Interviewer: A tyrosine lies on one strand of the target, an inclusion body protein from Bacteroidota, and a 92-residue minibinder sets a helix across it.

The target sequence is MSSVKTVMLAAASTPQTQIGIALDTAYLESLPPGTQPSTGIYMIDNRAQLGSKNEGQMELSTVCFAGDRVGWYLVPIDPTRGDTVQITGFNVSSGNVFAGSSGYPQPTTNLAYWIGRAVNAGSQTYQVQILLTDSSGSKYFINWDPYITCK

The starting binder is DVFDEALKKIEKILKKAGLDSPKTLKIVKSQFSALKKVVESADDDDEDQAEVSHKFFVVEKIIVVKIRKDGGSVETGNKAADVLFDLKEEVN

The two are predicted to dock like this:
């Protein structure tokens, strides 16, 4: 009974804007060193009804509201390969949507799951920075620049 | 357990639609295993519960997108999404 009540309170704190990032790790690991991927990274959000564009693409353009908590969850498409995936950071300096210590995306205890807050209205690109580690310990640092519009 | 039951439902949906390739089944089974780990390791704090909710969202979309890319109908995708929704309700 108390655990059910506690779970309901925790669920109420779920980020309003949820961004998922699915990785084709087999493909990304097959690329020559220094290659900027043009596919193998599939971004989705729960905001298509509000005007998000490019669902399923690297250049997802997310629409959110000022005050939203924004979550990013990085998931390998095939989790049996022994890969690990984690976000290592963001570059949000091209705008003010995530301004300040209260807005800048922060890691949870799961480095594949980060939460920020859209504090200011505006449109900007931002950079997602990730580390993919294969089963032999080889490391692949990848970044790309999706979009966000905070209303 | 409820994860095994939900997985069997997904596998049946895929089989009826002709989308049950060995690679697809492996991916789906692995996503369910990863989801189960997240749910079972989650504490009652806000961060863990937000992660559970978000993981369900991503797993659902991975499966639905795979169904549609493989030529499955919107209806087949919706049936799979319903299984994930019911599972989420059962583990809350």
């Amino acid at each position: 009974m108390s655990s059910v009540k506690t779970v309901m309170l925790a669920a109420a704190s779920t980020p309003q804007t949820q961004i998922g990032i699915a990785l084709d790790t087999a493909y990304l690991e097959s690329l020559p060193p220094g290659t900027q991927p043009s596919t193998g990274i599939y971004m989705i959000d729960n905001r298509a009804q509000l005007g998000s564009k490019n669902e399923g693409q690297m250049e997802l353009s997310t629409v959110c509201f000022a005050g939203d908590r924004v979550g990013w969850y990085l998931v390998p498409i095939d989790p049996t390969r022994g890969d690990t995936v984690q976000i290592t950071g963001f570059n949000v300096s091209s705008g003010n949507v995530f301004a300040g210590s209260s807005g800048y995306p922060q890691p949870t205890t799961n480095l594949a799951y980060w939460i920020g807050r859209a504090v200011n209205a505006g449109s900007q690109t931002y950079q997602v920075q990730i580390l993919l580690t294969d089963s032999s310990g080889s490391k692949y640092f990848i970044n790309w620049d999706p979009y966000i519009t905070c209303k | 357990d409820v994860f095994d039951e939900a997985l069997k439902k997904i596998e049946k949906i895929l089989k009826k639609a002709g989308l049950d390739s060995p690679k697809t089944l492996k991916i789906v089974k692995s996503q369910f295993s990863a989801l189960k780990k997240v749910v079972e390791s989650a504490d009652d704090d806000d961060e863990d519960q937000a992660e559970v909710s978000h993981k369900f969202f991503v797993v659902e979309k991975i499966i639905v997108v795979k169904i549609r890319k493989d030529g499955g109908s919107v209806e087949t995708g919706n049936k799979a999404a319903d299984v994930l929704f019911d599972l989420k309700e059962e583990v809350n």

What surrounds that tyrosine?

Designer: The target's Y73 is touched by E51, H54 and K55 from the binder's third helix, while the second helix meets the target loop from I77 to T80. All the structures here are computed, and every verdict on binding comes from a prediction about the interface, not a measurement.

Interviewer: What does D44->Q/K61->W do in the first step?

Designer: It ranks far lower than the start, with no reliable pose. Binder D44 is a loop residue without a steady contact, whereas K61, on the third helix, rests against target I44. An indole may be too bulky there, but the two edits can't be separated.

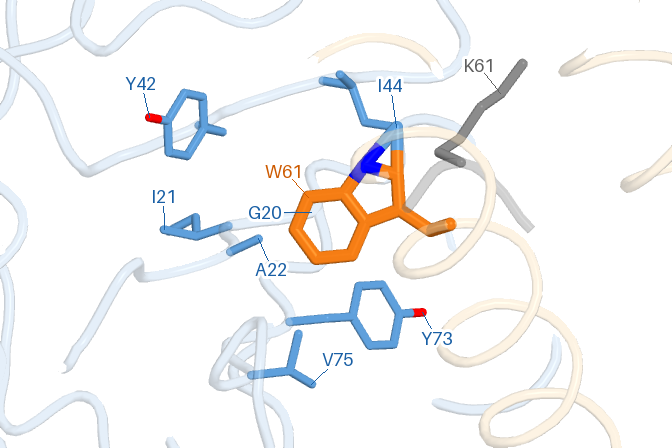
K61->W near target Y42, I44 and V75, with the old side chain gray, the new one orange and target residues blue. Only one of the repeated predictions is pictured each time, with dashes for its possible hydrogen bonds; some don't hold up in repeat predictions, and the text doesn't count them.

Interviewer: And Q31->R/A50->G?

Designer: The modelled interface deteriorates sharply, and the binder's placement becomes uncertain. Its Q31 hydrogen-bonds to the backbone of target P76 and I77, a geometry that a longer arginine may miss. Glycine removes the methyl that A50 lays against target T14, and tends to loosen a helix.

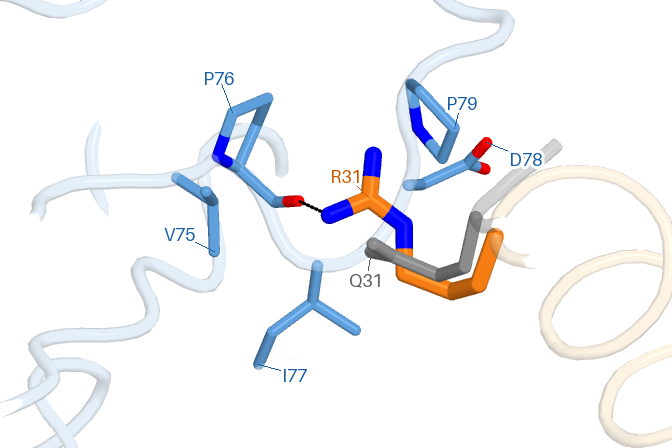
Q31->R beside target P76, I77 and P79.

Interviewer: What about D45->Y/F57->Q?

Designer: The predicted effect is strongly negative, leaving no trustworthy pose. Binder D45, in a loop, has no lasting contact, but F57 spreads its ring over target Q18, I44, D45 and N46. Losing that broad nonpolar face is the likelier cause.

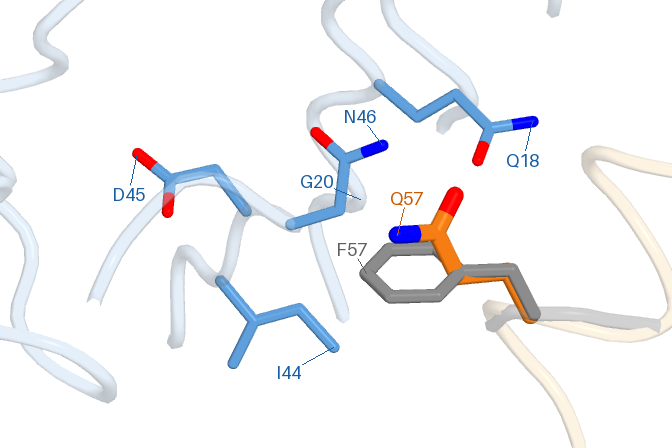
F57->Q, overlaid on the earlier pose, with target Q18, I44, D45 and N46.

Interviewer: How does D44->Y/E47->H fare?

Designer: It ranks far lower, without a dependable placement. Binder E47, early in the third helix, leans on target T108 and hydrogen-bonds to the backbone of T109. Histidine may not reproduce that bond, though the tyrosine in the binder's loop could also be responsible.

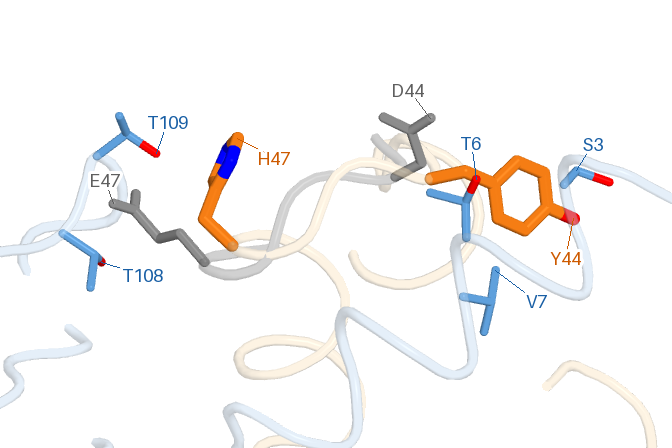
D44->Y/E47->H, overlaid on the earlier pose, with target T6, T108 and T109.

Interviewer: On the second helix, what comes of K26->E/I27->F?

Designer: That is computed to be highly unfavorable, and no clear pose emerges. Binder K26 touches target T80, and I27 touches D78. Glutamate may be repelled by that aspartate, and phenylalanine may crowd the loop.

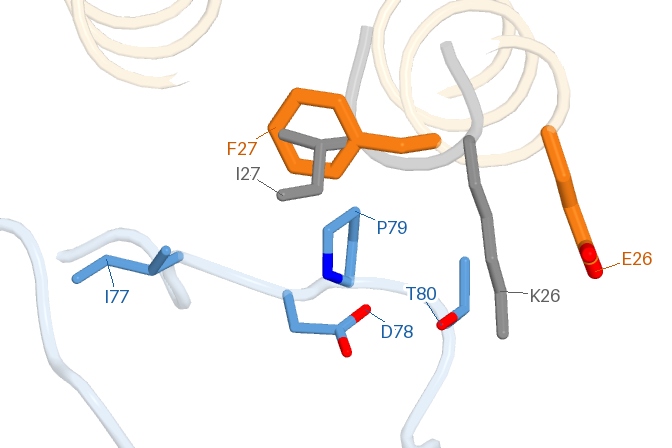
K26->E/I27->F beside target D78, P79 and T80.

Interviewer: And S53->E/V65->L, on the third helix?

Designer: The modelled interface improves greatly, making this the running best. Binder S53 only grazes target T14 and Q18, while glutamate settles against T14. V65 has no steady partner, but the longer leucine reaches target Y42, plausibly extending the nonpolar contact. This step doesn't show how the gain divides.

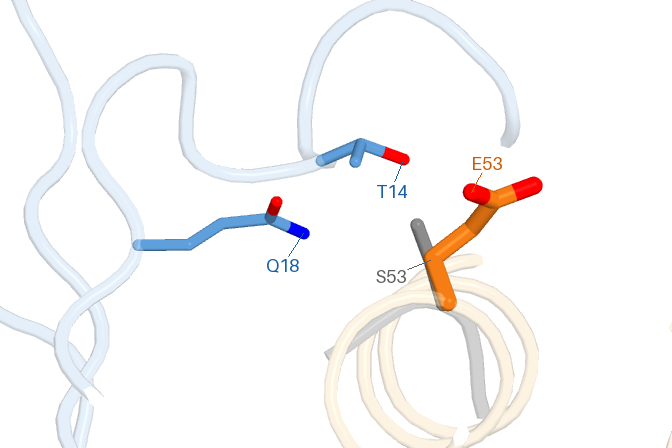
S53->E with target T14 and Q18.

Interviewer: What happens with K26->E/F57->Y?

Designer: It ranks far below the running best and has no reliable pose. Glutamate again puts negative charge near target D78. Tyrosine keeps the ring that lies on target Q18 and I44 through N46, but adds a hydroxyl that may lack room or a partner.

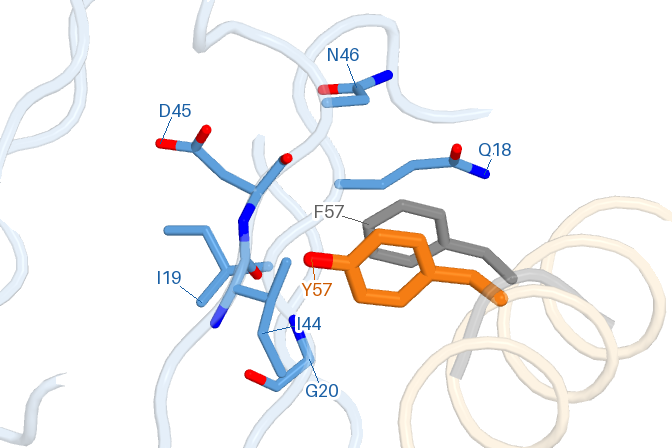
F57->Y, overlaid on the earlier pose, with target Q18, I44, D45 and N46.

Interviewer: How about I27->V/E47->V?

Designer: The predicted effect is severely negative, with the docking left uncertain. Valine shortens the side chain that touches target D78. At binder position 47, it removes a carboxylate that now hydrogen-bonds to both the backbone and side chain of target T109. Either loss could matter.

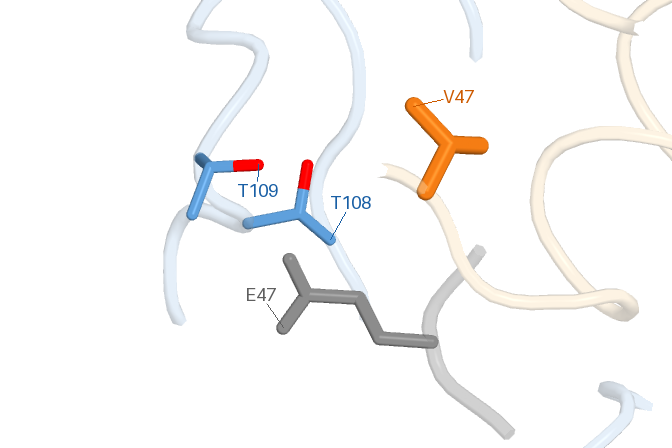
E47->V, overlaid on the earlier pose, with target T108 and T109.

Interviewer: What does K26->Q/V74->K bring?

Designer: It ranks higher and becomes the running best. Glutamine keeps the contact with target T80, and binder K23 gains a hydrogen bond to that threonine. Position 74, on the binder's fourth helix, has no stable contact before or after. The new bond may help, but neither edit can claim it alone.

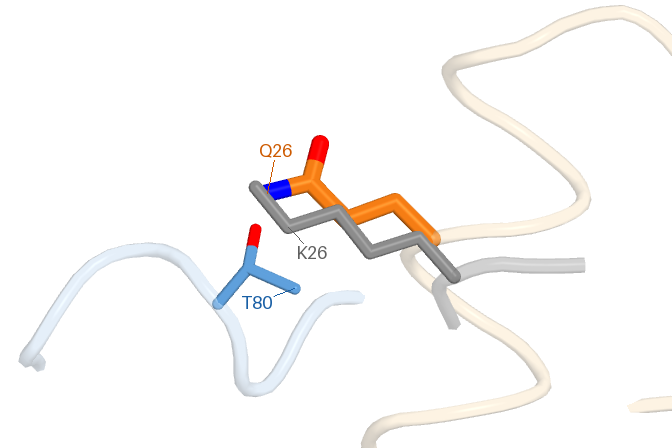
K26->Q beside target T80.

Interviewer: And Q26->L/K69->E?

Designer: The modelled interface deteriorates. Leucine still touches target T80, but binder K23 loses its hydrogen bond there, so a nonpolar neighbor may suit this polar patch less well. At the far end of the third helix, position 69 only brushes target Y42 with either charge.

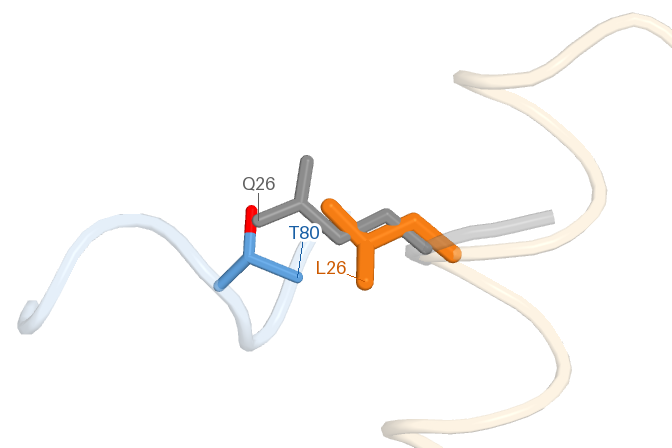
Q26->L beside target T80.

Interviewer: Where does K23->Q/K55->R lead?

Designer: It ranks far lower. Binder K23, on the second helix, has a salt bridge to target D78 and the bond to T80, and glutamine keeps neither. Arginine adds target V75 to K55's contact with Y73, but the pose shifts. Binder I27 trades D78 for I77, Q26 leaves T80, and H54 leaves I19. Losing the charge pair may unsettle the helix, though arginine could contribute.

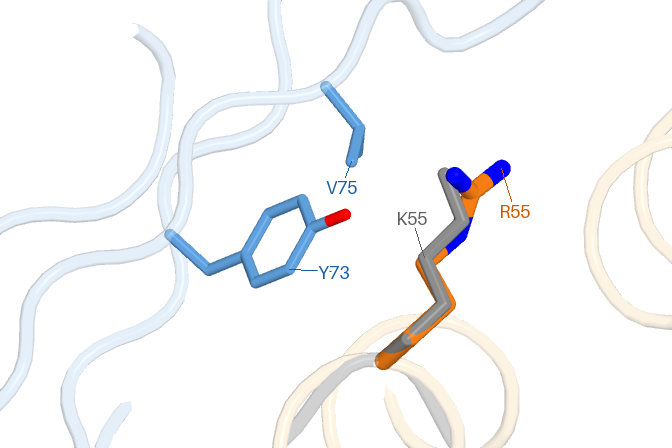
K55->R with target Y73 and V75.

Interviewer: What about H54->M/K55->V?

Designer: The predicted effect is negative. Binder H54 nestles among target Q18, I19, G71, W72, Y73 and Y113, hydrogen-bonding to the I19 backbone. Methionine fills much of that space and reaches P15, but loses I19 and Y113, along with the bond. Valine still touches Y73, and binder E53 leaves T14. I suspect the missing imidazole, which supplies both shape and polarity.

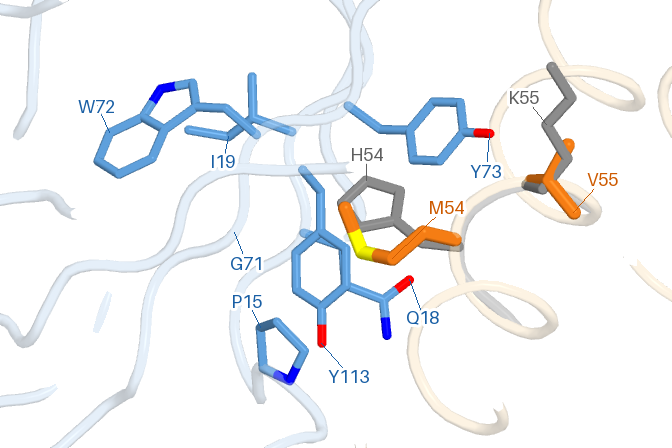
H54->M/K55->V among target P15, Q18, I19, W72, Y73 and Y113.

Interviewer: And Q26->D/H54->R?

Designer: That is computed to be very unfavorable, with no settled pose. Aspartate replaces the amide against target T80 with an acid near D78. Arginine may be too long for the histidine's recess beside target W72 and Y73.

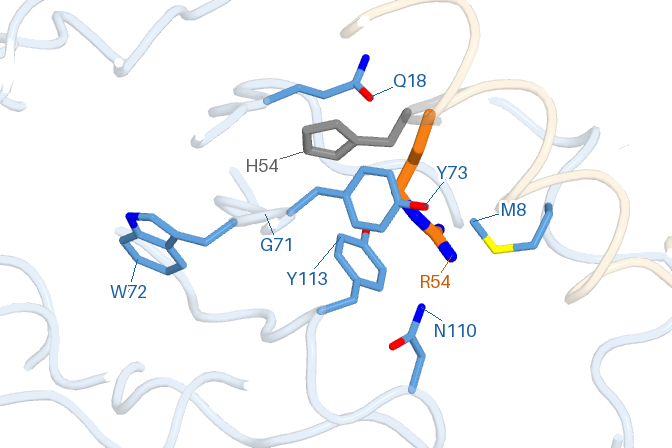
H54->R among target Q18, W72, Y73 and Y113.

Interviewer: How does E47->Q/K61->I compare?

Designer: It ranks lower, and the binder adopts a different pose. E47 touches target K5 and T108 and bonds to T109, whereas glutamine holds no steady contact, hinting that the charge matters. Binder position 61 moves from target I44 to G20 and Y73, so the isoleucine could also drive the rearrangement.

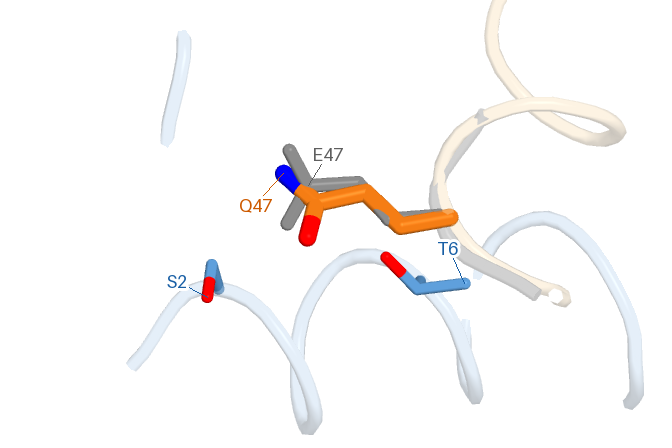
E47->Q, with the old binder overlaid on the new pose, near target S2 and T6.

Interviewer: What is the effect of S30->G/E53->S?

Designer: The modelled interface improves, giving a new running best. Restoring serine at binder position 53 exchanges contact with target T14 for a hydrogen bond to Q18. S30 rests on target P79, while glycine only skims P79 and T80. Binder Q26 now bonds to D78 and T80, I27 reaches I77, and K23 gives up its bond to T80. Glycine may let the second helix reseat. Since glutamate proves dispensable here, L65 looks the likelier source of the earlier gain.

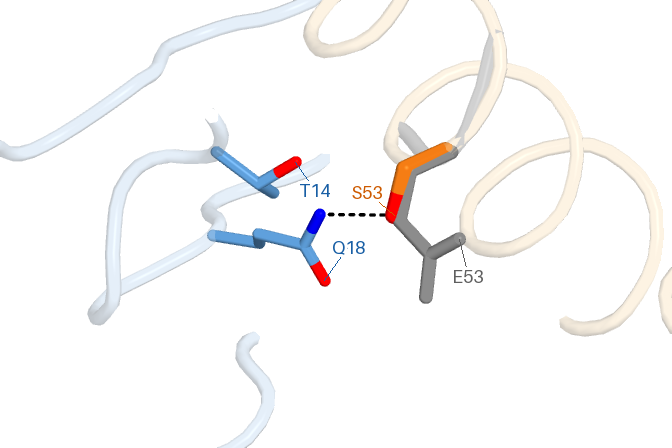
E53->S with target T14 and Q18.

Interviewer: And E51->A/K55->R?

Designer: The predicted effect is negative. Binder E51 hydrogen-bonds to target Y73 and N110 and lies against Y113, while alanine retains only Y113. Arginine again reaches V75, and binder E47 picks up bonds to N110, but S53 loses Q18 and H54 loses I19 and Y113. Both arginine variants pull H54 off I19, so the lost carboxylate may be only part of the cause.

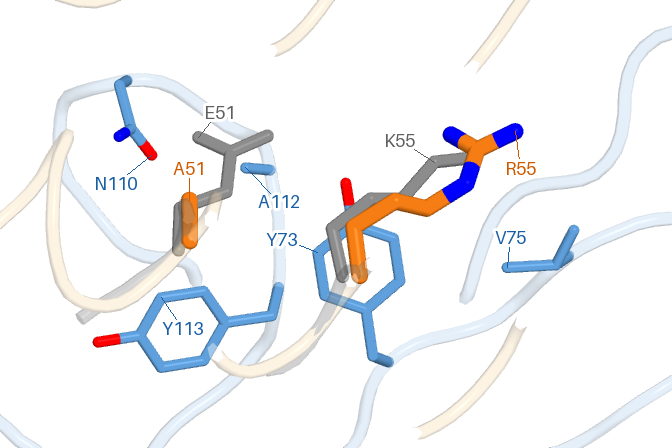
E51->A/K55->R with target Y73, V75, N110 and Y113.

Interviewer: What does G30->F/F57->Y do?

Designer: It ranks far lower, with no credible pose. Phenylalanine puts a large ring where glycine skims target P79 and T80, which may force the second helix away. Tyrosine again adds a hydroxyl to the ring facing target Q18 and N46, and again its effect can't be isolated.

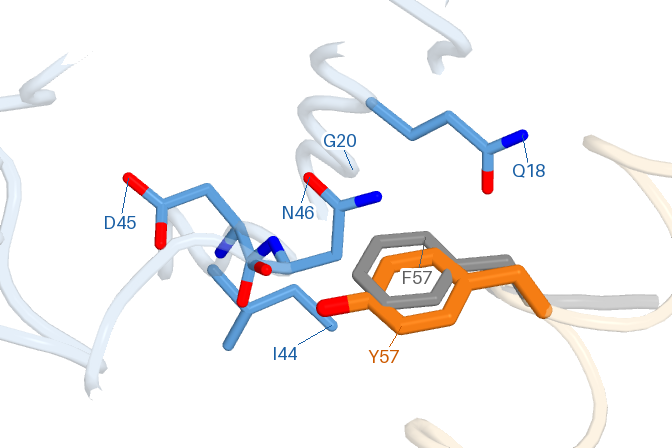
F57->Y with target Q18, I44, D45 and N46.

Interviewer: Which design comes out on top?

Designer: The one carrying K26->Q/S30->G/V65->L/V74->K, with position 53 back at serine. It ranks far higher than the start, and its predicted interface is confident.

Its sequence is DVFDEALKKIEKILKKAGLDSPKTLQIVKGQFSALKKVVESADDDDEDQAEVSHKFFVVEKIIVLKIRKDGGSKETGNKAADVLFDLKEEVN

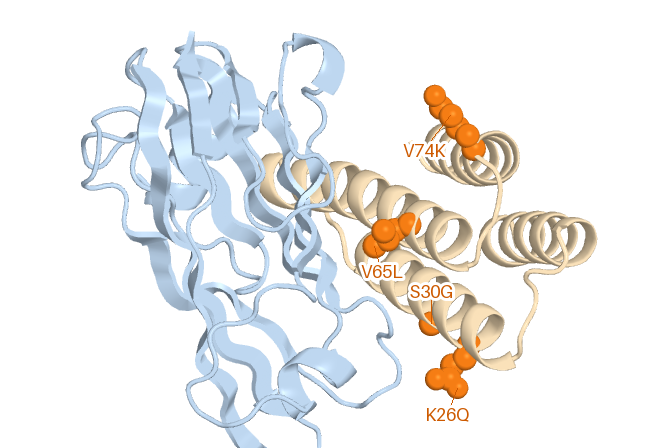
The final complex, with the target pale blue, the binder pale orange and side chains that differ from the start as orange spheres.

Interviewer: So what does this target want from a binder?

Designer: The predictions favor a helix laid across the target's strands, with H54 bonding to the I19 backbone and F57 covering Q18 and I44 through N46. The binder's acidic E47 and E51 supply hydrogen bonds to target T109, N110 and Y73, and its small S53 bonds to Q18. Nonpolar binder residues V58, I62 and L65 cover target V75, A22, I77 and Y42, while K55 and K61 lie against Y73 and I44.

On the second helix, they favor neutral amides at binder positions 26 and 31 to bond with the target's P76 to T80 stretch, isoleucine at 27, and a tiny residue at 30. K23 is worth keeping near target D78.

Because the edits come in pairs, each warning is an inference. Still, the predictions argue against an acid at binder position 26, bulk at 27, 30 or 61, arginine at 31 or 55, and replacing E47, E51, H54 or F57, even with a close chemical relative.